The target is a DUF1820 domain-containing protein. The site considered here combines β-strands, a short helix, a tryptophan-bearing loop and a proline-rich tail, and the binder is a nanobody.

Target sequence: MTKRESPIYKVIFLNQGQVFEMYAKQIYQSDLWGFLEVEEFVFGERTTVVVDPSEEKLKAQFEGVVRSFVPMHSIVRIDEVERMGTPKISEAKGTGNVMPFPVPMPEK

Starting nanobody: QVQLQESGGGLVQPGGSLRLSCAASGTDAFKILAGWYRQAPGKERELVASIFSNGKTNYAESVEGRFTISRDNVKNTLYLQMNSLKPEDTAMYYCRDFTSGSWGQGTQVTVSS

Folding the sequences together gives this model.
């Protein structure tokens, strides 16, 4: 019948100096001004057996979460992907690698 | 990657109108979520308007009723129609494509009293 329905979204965002790379089946614009609602977070190891402390930490943080309200200003990018990768959390390193905003230029 | 180019900024008197455009090069810009931001001197960059894949638009309270965001998926262009401009609207305006995470370089809007 249909098997290309529900895409998976990779949402990369900053929170308190950390980079979150999460996968979810639904996103939509919130009635809360400036927020994206992210629902149906996916975690798993269906295709990998590698123990990833970052993924385990992330699973624990999102245990029981039905939806998250993610500030749009914190979002680095959103990709529509055919299948999930490994969710992870890492420290933000360098100001220009994973920034939602361009690095400011010095003023004249 | 996607390159964004804003245009349409300038100097305008209070009560005037401007239409900002943001042309995207590349594929499928503005597909999921897109928005316009602004940054006044000494202030943080703030979201002004957003448009979601289903066409739903949202606006900051300070601009609702005066600004209209729209999108042309054929031309890969995002627009911001700004009416009834006030000195408080003076800022650098940036478009953003959340699909690629890209920002434009900005276009200056100055509303002189």
């Amino acid at each position: 019948m249909t098997k290309r329905e529900s895409p998976i979204y990779k949402v990369i965002f900053l929170n308190q100096g950390q980079v979150f790379e999460m996968y979810a089946k639904q996103i939509y614009q919130s009635d809360l001004w400036g927020f994206l609602e992210v629902e149906e977070f996916v975690f798993g190891e269906r295709t990998t057996v590698v123990v990833d402390p970052s993924e385990e930490k992330l699973k624990a943080q999102f245990e029981g979460v039905v939806r998250s309200f993610v500030p749009m200003h914190s979002i680095v990018r959103i990709d529509e992907v055919e299948r999930m990768g490994t969710p992870k959390i890492s420290e933000a390193k360098g100001t220009g690698n994973v920034m939602p905003f361009p690095v400011p230029m010095p003023e004249k | 990657q996607v390159q964004l180019q804003e245009s349409g900024g300038g100097l305008v008197q209070p009560g005037g109108s401007l239409r900002l455009s943001c042309a995207a090069s590349g594929t499928d810009a503005f597909k999921i979520l897109a928005g316009w931001y602004r940054q006044a001197p000494g202030k943080e960059r703030e979201l002004v308007a957003s448009i979601f894949s289903n066409g739903k638009t949202n606006y900051a309270e300070s601009v609702e009723g005066r600004f209209t965001i729209s999108r042309d998926n054929v031309k890969n262009t995002l627009y911001l129609q700004m009416n009834s401009l006030k000195p408080e609207d003076t800022a650098m305006y940036y478009c953003r494509d959340f699909t690629s995470g890209s920002w434009g370089q900005g276009t200056q809007v100055t509303v002189s009293s």

Residues are numbered sequentially along each chain, not by an antibody scheme. All structures and binding effects here are computed, and however plausible they look, none has been measured.

At the start, the nanobody's CDR1 touches target Tyr9, Met72 and Glu80. CDR2 lies along target Ile27 to Asp31, while CDR3 meets target Met72 and Ile75 to Ile78. The framework contacts the target's Trp33 and its tail at Pro100 to Pro102. Every mutation is in the nanobody, and each candidate is compared with the working design, the best one so far.

The first candidate is Asn58Tyr + Thr99Ser. In CDR2, Asn58 packs against target Gln29 and Trp33 and hydrogen-bonds to the Ser30 backbone; in CDR3, Thr99 only grazes target Arg77 to Asp79. The pair is predicted to be deleterious. Tyr58 keeps the packing but bonds to the target's Gln29 backbone instead, and Ser99 makes a backbone hydrogen bond with target Arg77. Framework Trp103 loses its packing against target Pro100, so the larger ring may nudge the whole nanobody.

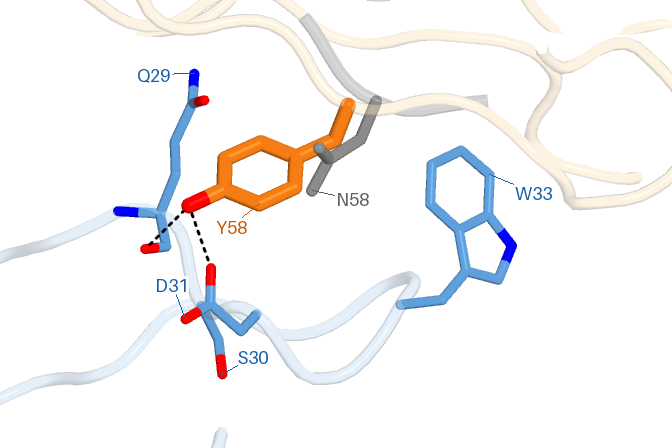
Asn58Tyr beside target Gln29, Ser30, Asp31 and Trp33, with the old side chain gray, the new one orange and target residues blue. Each close-up shows one of several predicted models, with close polar atoms joined by dashes; the discussion ignores those that don't recur across predictions.

Phe98Tyr + Thr99Ser pairs the same serine with a change to its CDR3 neighbor. Phe98 rests on target Met72 and Ile75 and bonds backbone to backbone with Ile78. By the model, this candidate is more likely to bind, and it becomes the working design. Tyr98 keeps those contacts, adds packing against target Ile78 and hydrogen-bonds to the Met72 backbone, while nanobody Ser50 gains contact with that methionine. Ser99 still touches little, so the tyrosine is the likelier contributor, though it is not tested alone.

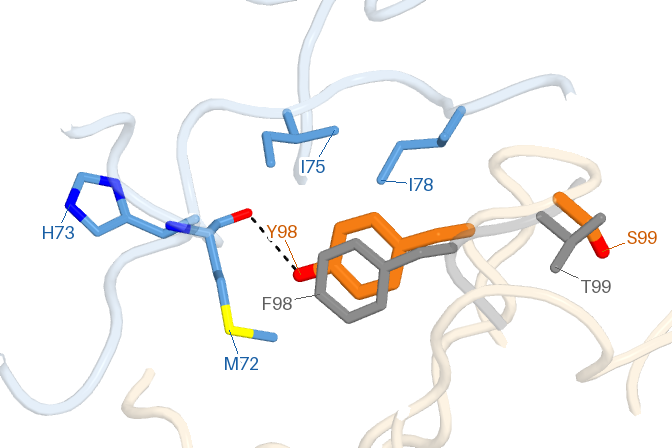
Phe98Tyr + Thr99Ser with target Met72, His73, Ile75 and Ile78.

Next comes Ile32Asn + Ser99Glu. Ile32, in CDR1, now packs against target Ile78, and Ser99 skims Arg77 to Asp79. The prediction is strongly deleterious, with no reliable placement of the nanobody. Asparagine may be a poor partner for the target's isoleucine, and glutamate could be repelled by its Asp79.

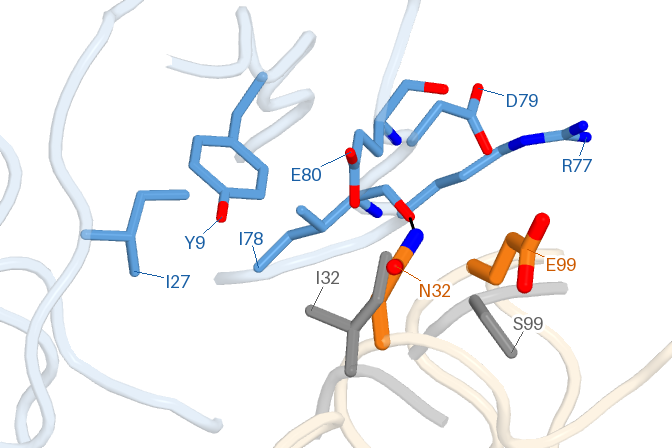
Ile32Asn + Ser99Glu near target Tyr9, Ile27 and Arg77 to Glu80.

Tyr98Lys + Gly101Thr replaces the ring lying on target Met72, Ile75 and Ile78, along with a CDR3 glycine that brushes Val76 and Arg77. This candidate is far less likely to bind, by the model, and no convincing complex forms. Trading an aromatic ring for a charge on a hydrophobic patch is a plausible cause.

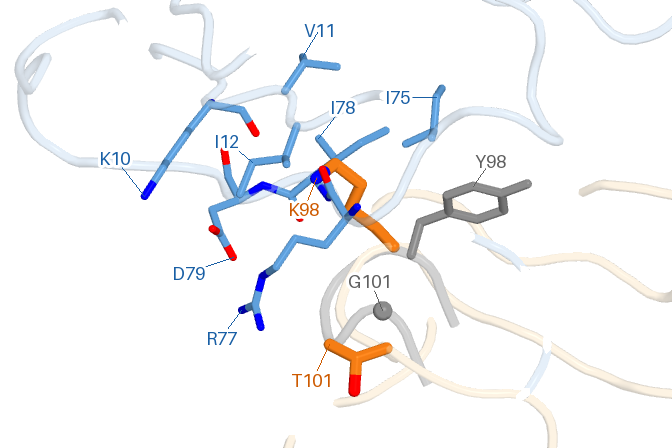
Tyr98Lys + Gly101Thr, overlaid on the working design's pose, near target Ile12, Ile75, Arg77 and Ile78.

In Leu33Asn + Tyr98Asp, both original side chains touch target Met72, with Leu33 reaching it from CDR1. The mutations are predicted to be highly deleterious, and the binding geometry becomes uncertain. Both replacements are polar and would probably give up favorable contact with water for little return against methionine.

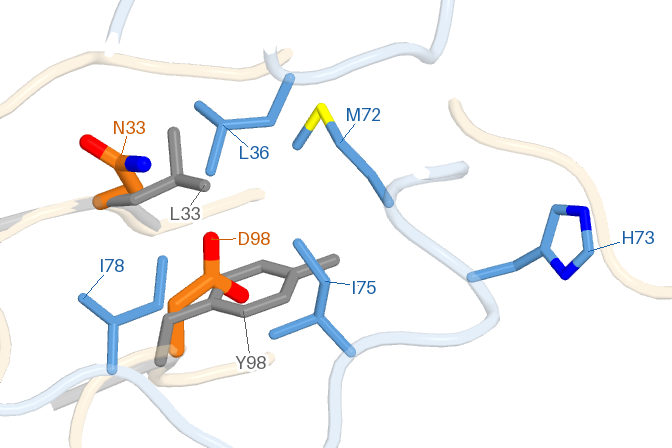
Leu33Asn + Tyr98Asp, overlaid on the working design's pose, near target Leu36, Met72, Ile75 and Ile78.

Phe52Tyr + Tyr59Arg alters CDR2, where Phe52 lies on target Ile27, Tyr28 and Gln29, and Tyr59 hardly reaches Trp33. The model rates the candidate less likely to bind. Tyr52 exchanges target Ile27 for Leu36, and nanobody Lys56 loses its backbone hydrogen bond with target Gln29. Arg59 remains peripheral, which suggests that the added hydroxyl shifts the ring and disturbs the loop.

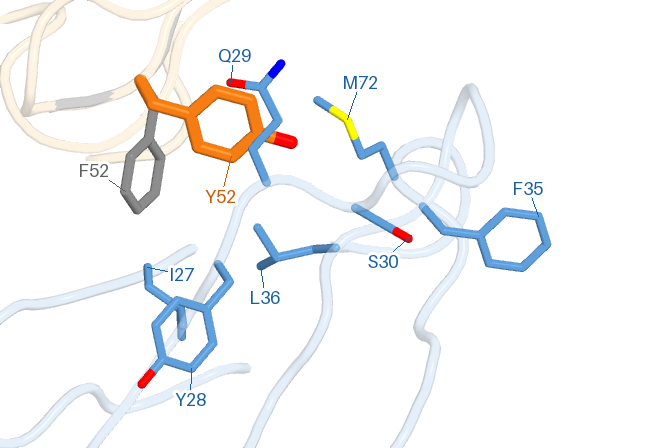
Phe52Tyr among target Ile27, Tyr28, Gln29 and Leu36.

Ser50Val + Tyr98Met changes a CDR2 serine that hydrogen-bonds to target Gln29 and touches Met72, plus the tyrosine on the hydrophobic patch. A large deleterious effect is predicted, leaving no trustworthy arrangement of the two proteins. Valine cannot make serine's side-chain hydrogen bond, and flexible methionine may not substitute for a flat ring; either could be responsible.

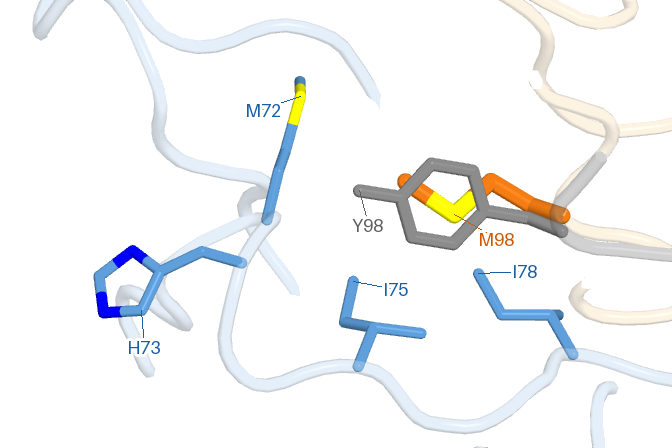
Tyr98Met near target Met72, His73, Ile75 and Ile78.

Leu33Ile + Ser99Arg reshapes the leucine against target Met72 and enlarges the serine beside Arg77 to Asp79. The result is much less likely to bind, by the model, which cannot place it with confidence. Isoleucine branches closer to the backbone than leucine and may fit differently, while arginine brings bulk and positive charge near the target's own Arg77.

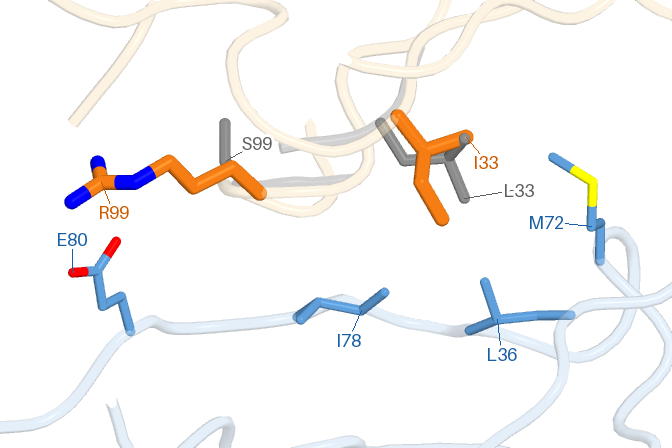
Leu33Ile + Ser99Arg near target Leu36, Met72, Ile78 and Glu80.

With Leu33Arg + Ser100Gly, the leucine on target Met72 changes alongside a CDR3 serine that scarcely touches Arg77. This pair is predicted to be severely deleterious, again without a dependable complex. A charged side chain probably suits the methionine poorly, and glycine may loosen the loop. Asparagine, isoleucine and arginine at position 33 have all fared badly, though always with a second mutation.

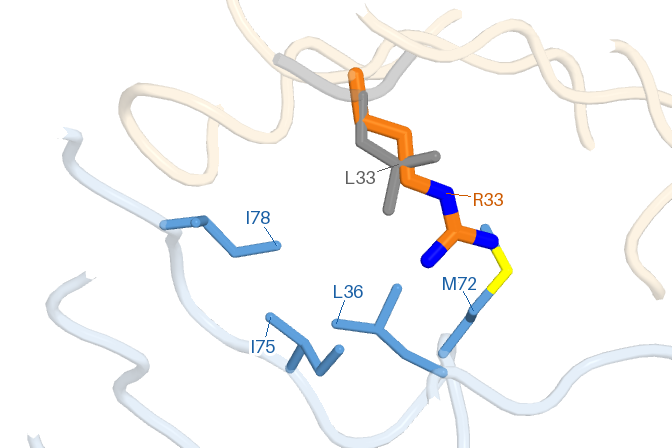
Leu33Arg, overlaid on the working design's pose, near target Leu36, Met72, Ile75 and Ile78.

Phe52Tyr + Ser99Arg recombines earlier mutations, at the ring on target Ile27 to Gln29 and the serine near Arg77. The model finds it far less likely to bind and settles on no clear orientation. Tyr52 still allowed a defined complex when paired with Arg59, so suspicion falls on Arg99.

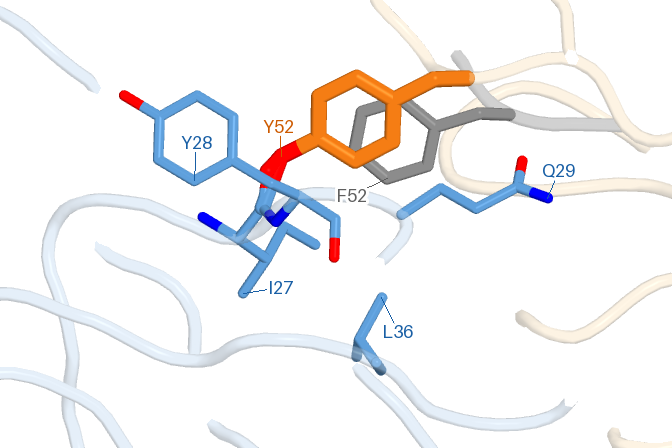
Phe52Tyr near target Ile27, Tyr28, Gln29 and Leu36.

Ile32Thr + Lys56Tyr involves the isoleucine against target Ile78 and a CDR2 lysine with a backbone hydrogen bond to Gln29. The predicted effect is strongly deleterious, and the interface is left unresolved. Threonine offers less hydrophobic surface, echoing the earlier asparagine at position 32. Removing the lysine also removes a positive charge near target Asp31, its salt-bridge partner in the starting design.

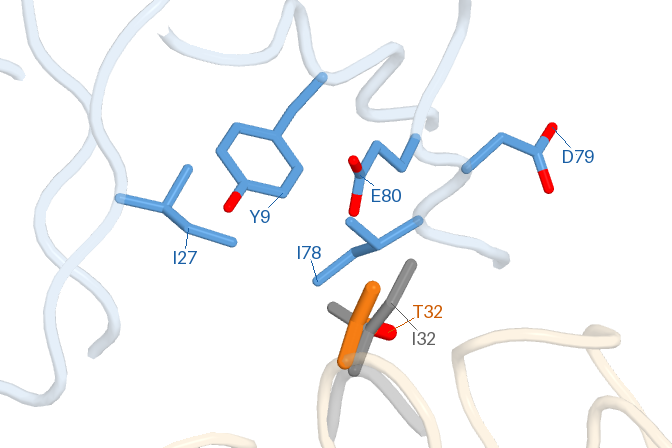
Ile32Thr near target Tyr9, Ile27, Ile78, Asp79 and Glu80.

Tyr59Gln + Gly101Tyr changes two marginal contacts, Tyr59 with target Trp33 and Gly101 with Val76 and Arg77. The combination is predicted to be beneficial and is carried forward as the working design. Tyr101 packs against target Val76 and Arg77, and nanobody Ser99 gains a hydrogen bond to the target's Ile78 backbone, while Gln59 stays at the edge. The ring probably covers surface that glycine left bare. Nanobody Tyr98 and Trp103 lose their hydrogen bonds to the target's Met72 and Pro100 backbones, so those bonds appear dispensable.

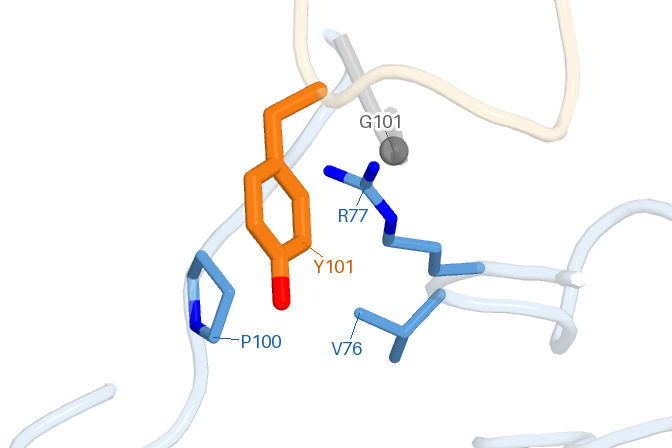
Gly101Tyr with target Val76, Arg77 and Pro100.

Asn58Tyr + Ser99Ile follows. Asn58 bonds to the target's Ser30 backbone and touches Trp33, and Ser99 now hydrogen-bonds with both target Arg77 and Ile78. By the model, the candidate is much less likely to bind, and it has no credible docking position. Tyr58 was already part of an unfavorable pair, and isoleucine removes the hydroxyl at position 99 while adding bulk that may crowd the target strand.

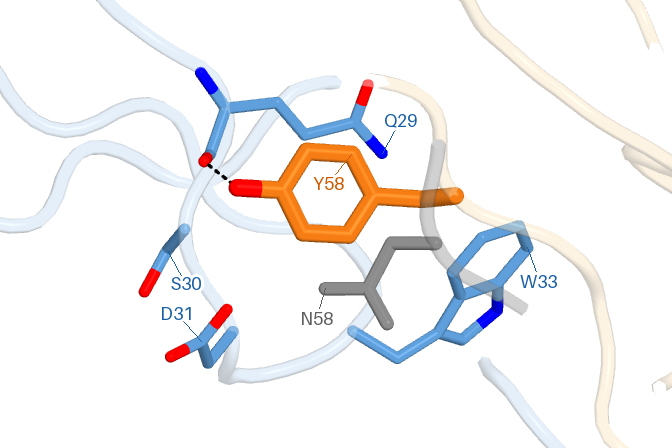
Asn58Tyr near target Gln29, Ser30, Asp31 and Trp33.

Ser53Lys + Asn58Gly changes a CDR2 serine with no stable target contact and the asparagine beside target Ser30 and Trp33. This candidate is more likely to bind, by the model, and takes over as the working design. Lys53 hydrogen-bonds to target Tyr9. Gly58 only brushes target Gln29 and Trp33, but nanobody Ser50 now packs against that tryptophan. The lysine's reach and the room left by glycine could both help.

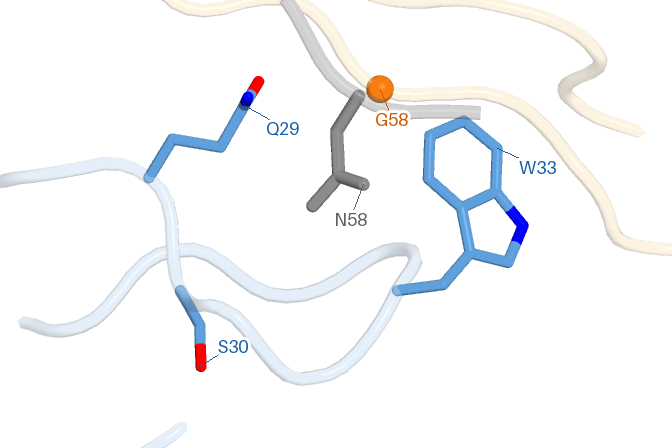
Asn58Gly beside target Gln29, Ser30 and Trp33.

Lys53Ser + Gly58Ile reverts the lysine bonded to target Tyr9 and enlarges the glycine near Gln29 and Trp33. The pair is predicted to be very deleterious. Ser53 has no lasting contact, and although Ile58 packs against target Gln29 and Trp33, nanobody Ser50 loses target Trp33 and Met72, and Leu33 loses target Ile78. Bulk at position 58 may prop the interface open, consistent with the tyrosine results, but the missing Tyr9 bond could also contribute.

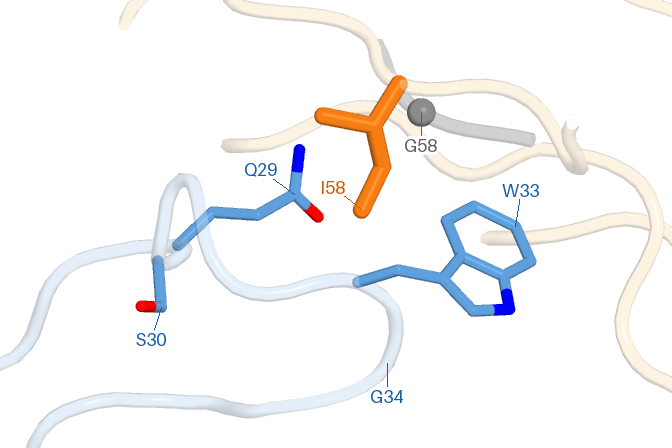
Gly58Ile with target Gln29, Ser30, Trp33 and Gly34.

Arg96Gly + Ser100Arg moves an arginine along CDR3. Arg96 hydrogen-bonds to the backbone of target Ile75 and Val76, whereas Ser100 lightly touches Val76 and Arg77. The model makes this candidate far less likely to bind. Neither new residue holds a stable target contact, nanobody Ser99 loses its bonds to target Arg77 and Ile78, and Ile32 leaves target Glu80. Arg96 probably anchors the loop in a way that arginine at position 100 cannot.

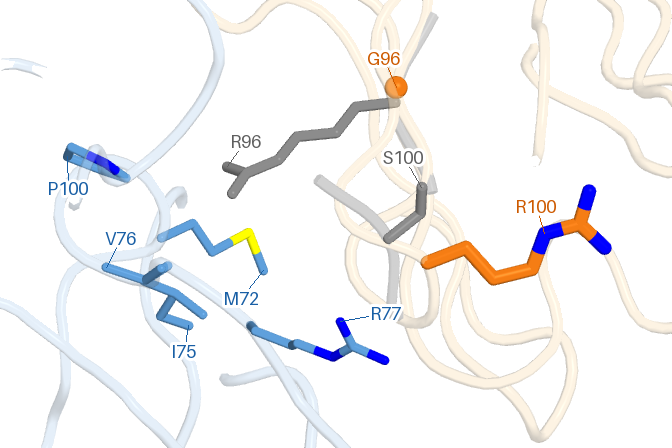
Arg96Gly + Ser100Arg near target Met72, Ile75, Val76, Arg77 and Pro100.

The best design overall carries Ser53Lys + Asn58Gly + Tyr59Gln + Phe98Tyr + Thr99Ser + Gly101Tyr. By the model, it is far more likely to bind than the starting nanobody, and its interface is confidently predicted.

Final nanobody: QVQLQESGGGLVQPGGSLRLSCAASGTDAFKILAGWYRQAPGKERELVASIFKNGKTGQAESVEGRFTISRDNVKNTLYLQMNSLKPEDTAMYYCRDYSSYSWGQGTQVTVSS

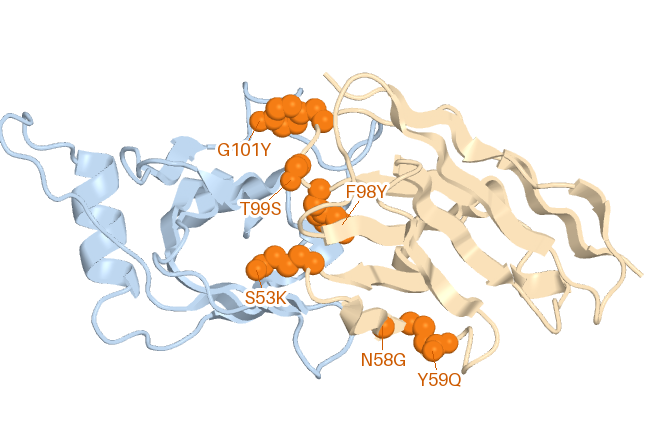
The whole final complex, with the target pale blue, the nanobody pale orange and side chains that differ from the start as orange spheres.

Because mutations came in pairs, preferences at single positions remain inferences. The predictions favor hydrophobic cover for target Met72, Ile75 and Ile78, supplied by nanobody Ile32, Leu33 and an aromatic ring at 98, preferably tyrosine. Along the target strand from Ile75 to Ile78, they favor backbone hydrogen bonds from Arg96, Tyr98 and a small Ser99, with Tyr101 lying over target Val76 and Arg77.

In CDR2, the favored arrangement has Ser50 bonded to target Gln29, Phe52 on Ile27 to Gln29, Lys53 reaching Tyr9, Lys56 paired with Asp31, and glycine at 58 leaving room for the target's Trp33. Framework Leu47 and Ala60 also meet that tryptophan, and Tyr37, Arg45 and Trp103 hold the target's tail around Phe101, although none of these framework positions is varied. The predictions argue against polar or charged replacements at nanobody positions 32 and 33, nonaromatic residues at 98, large side chains at 58 or 99, and removing Arg96.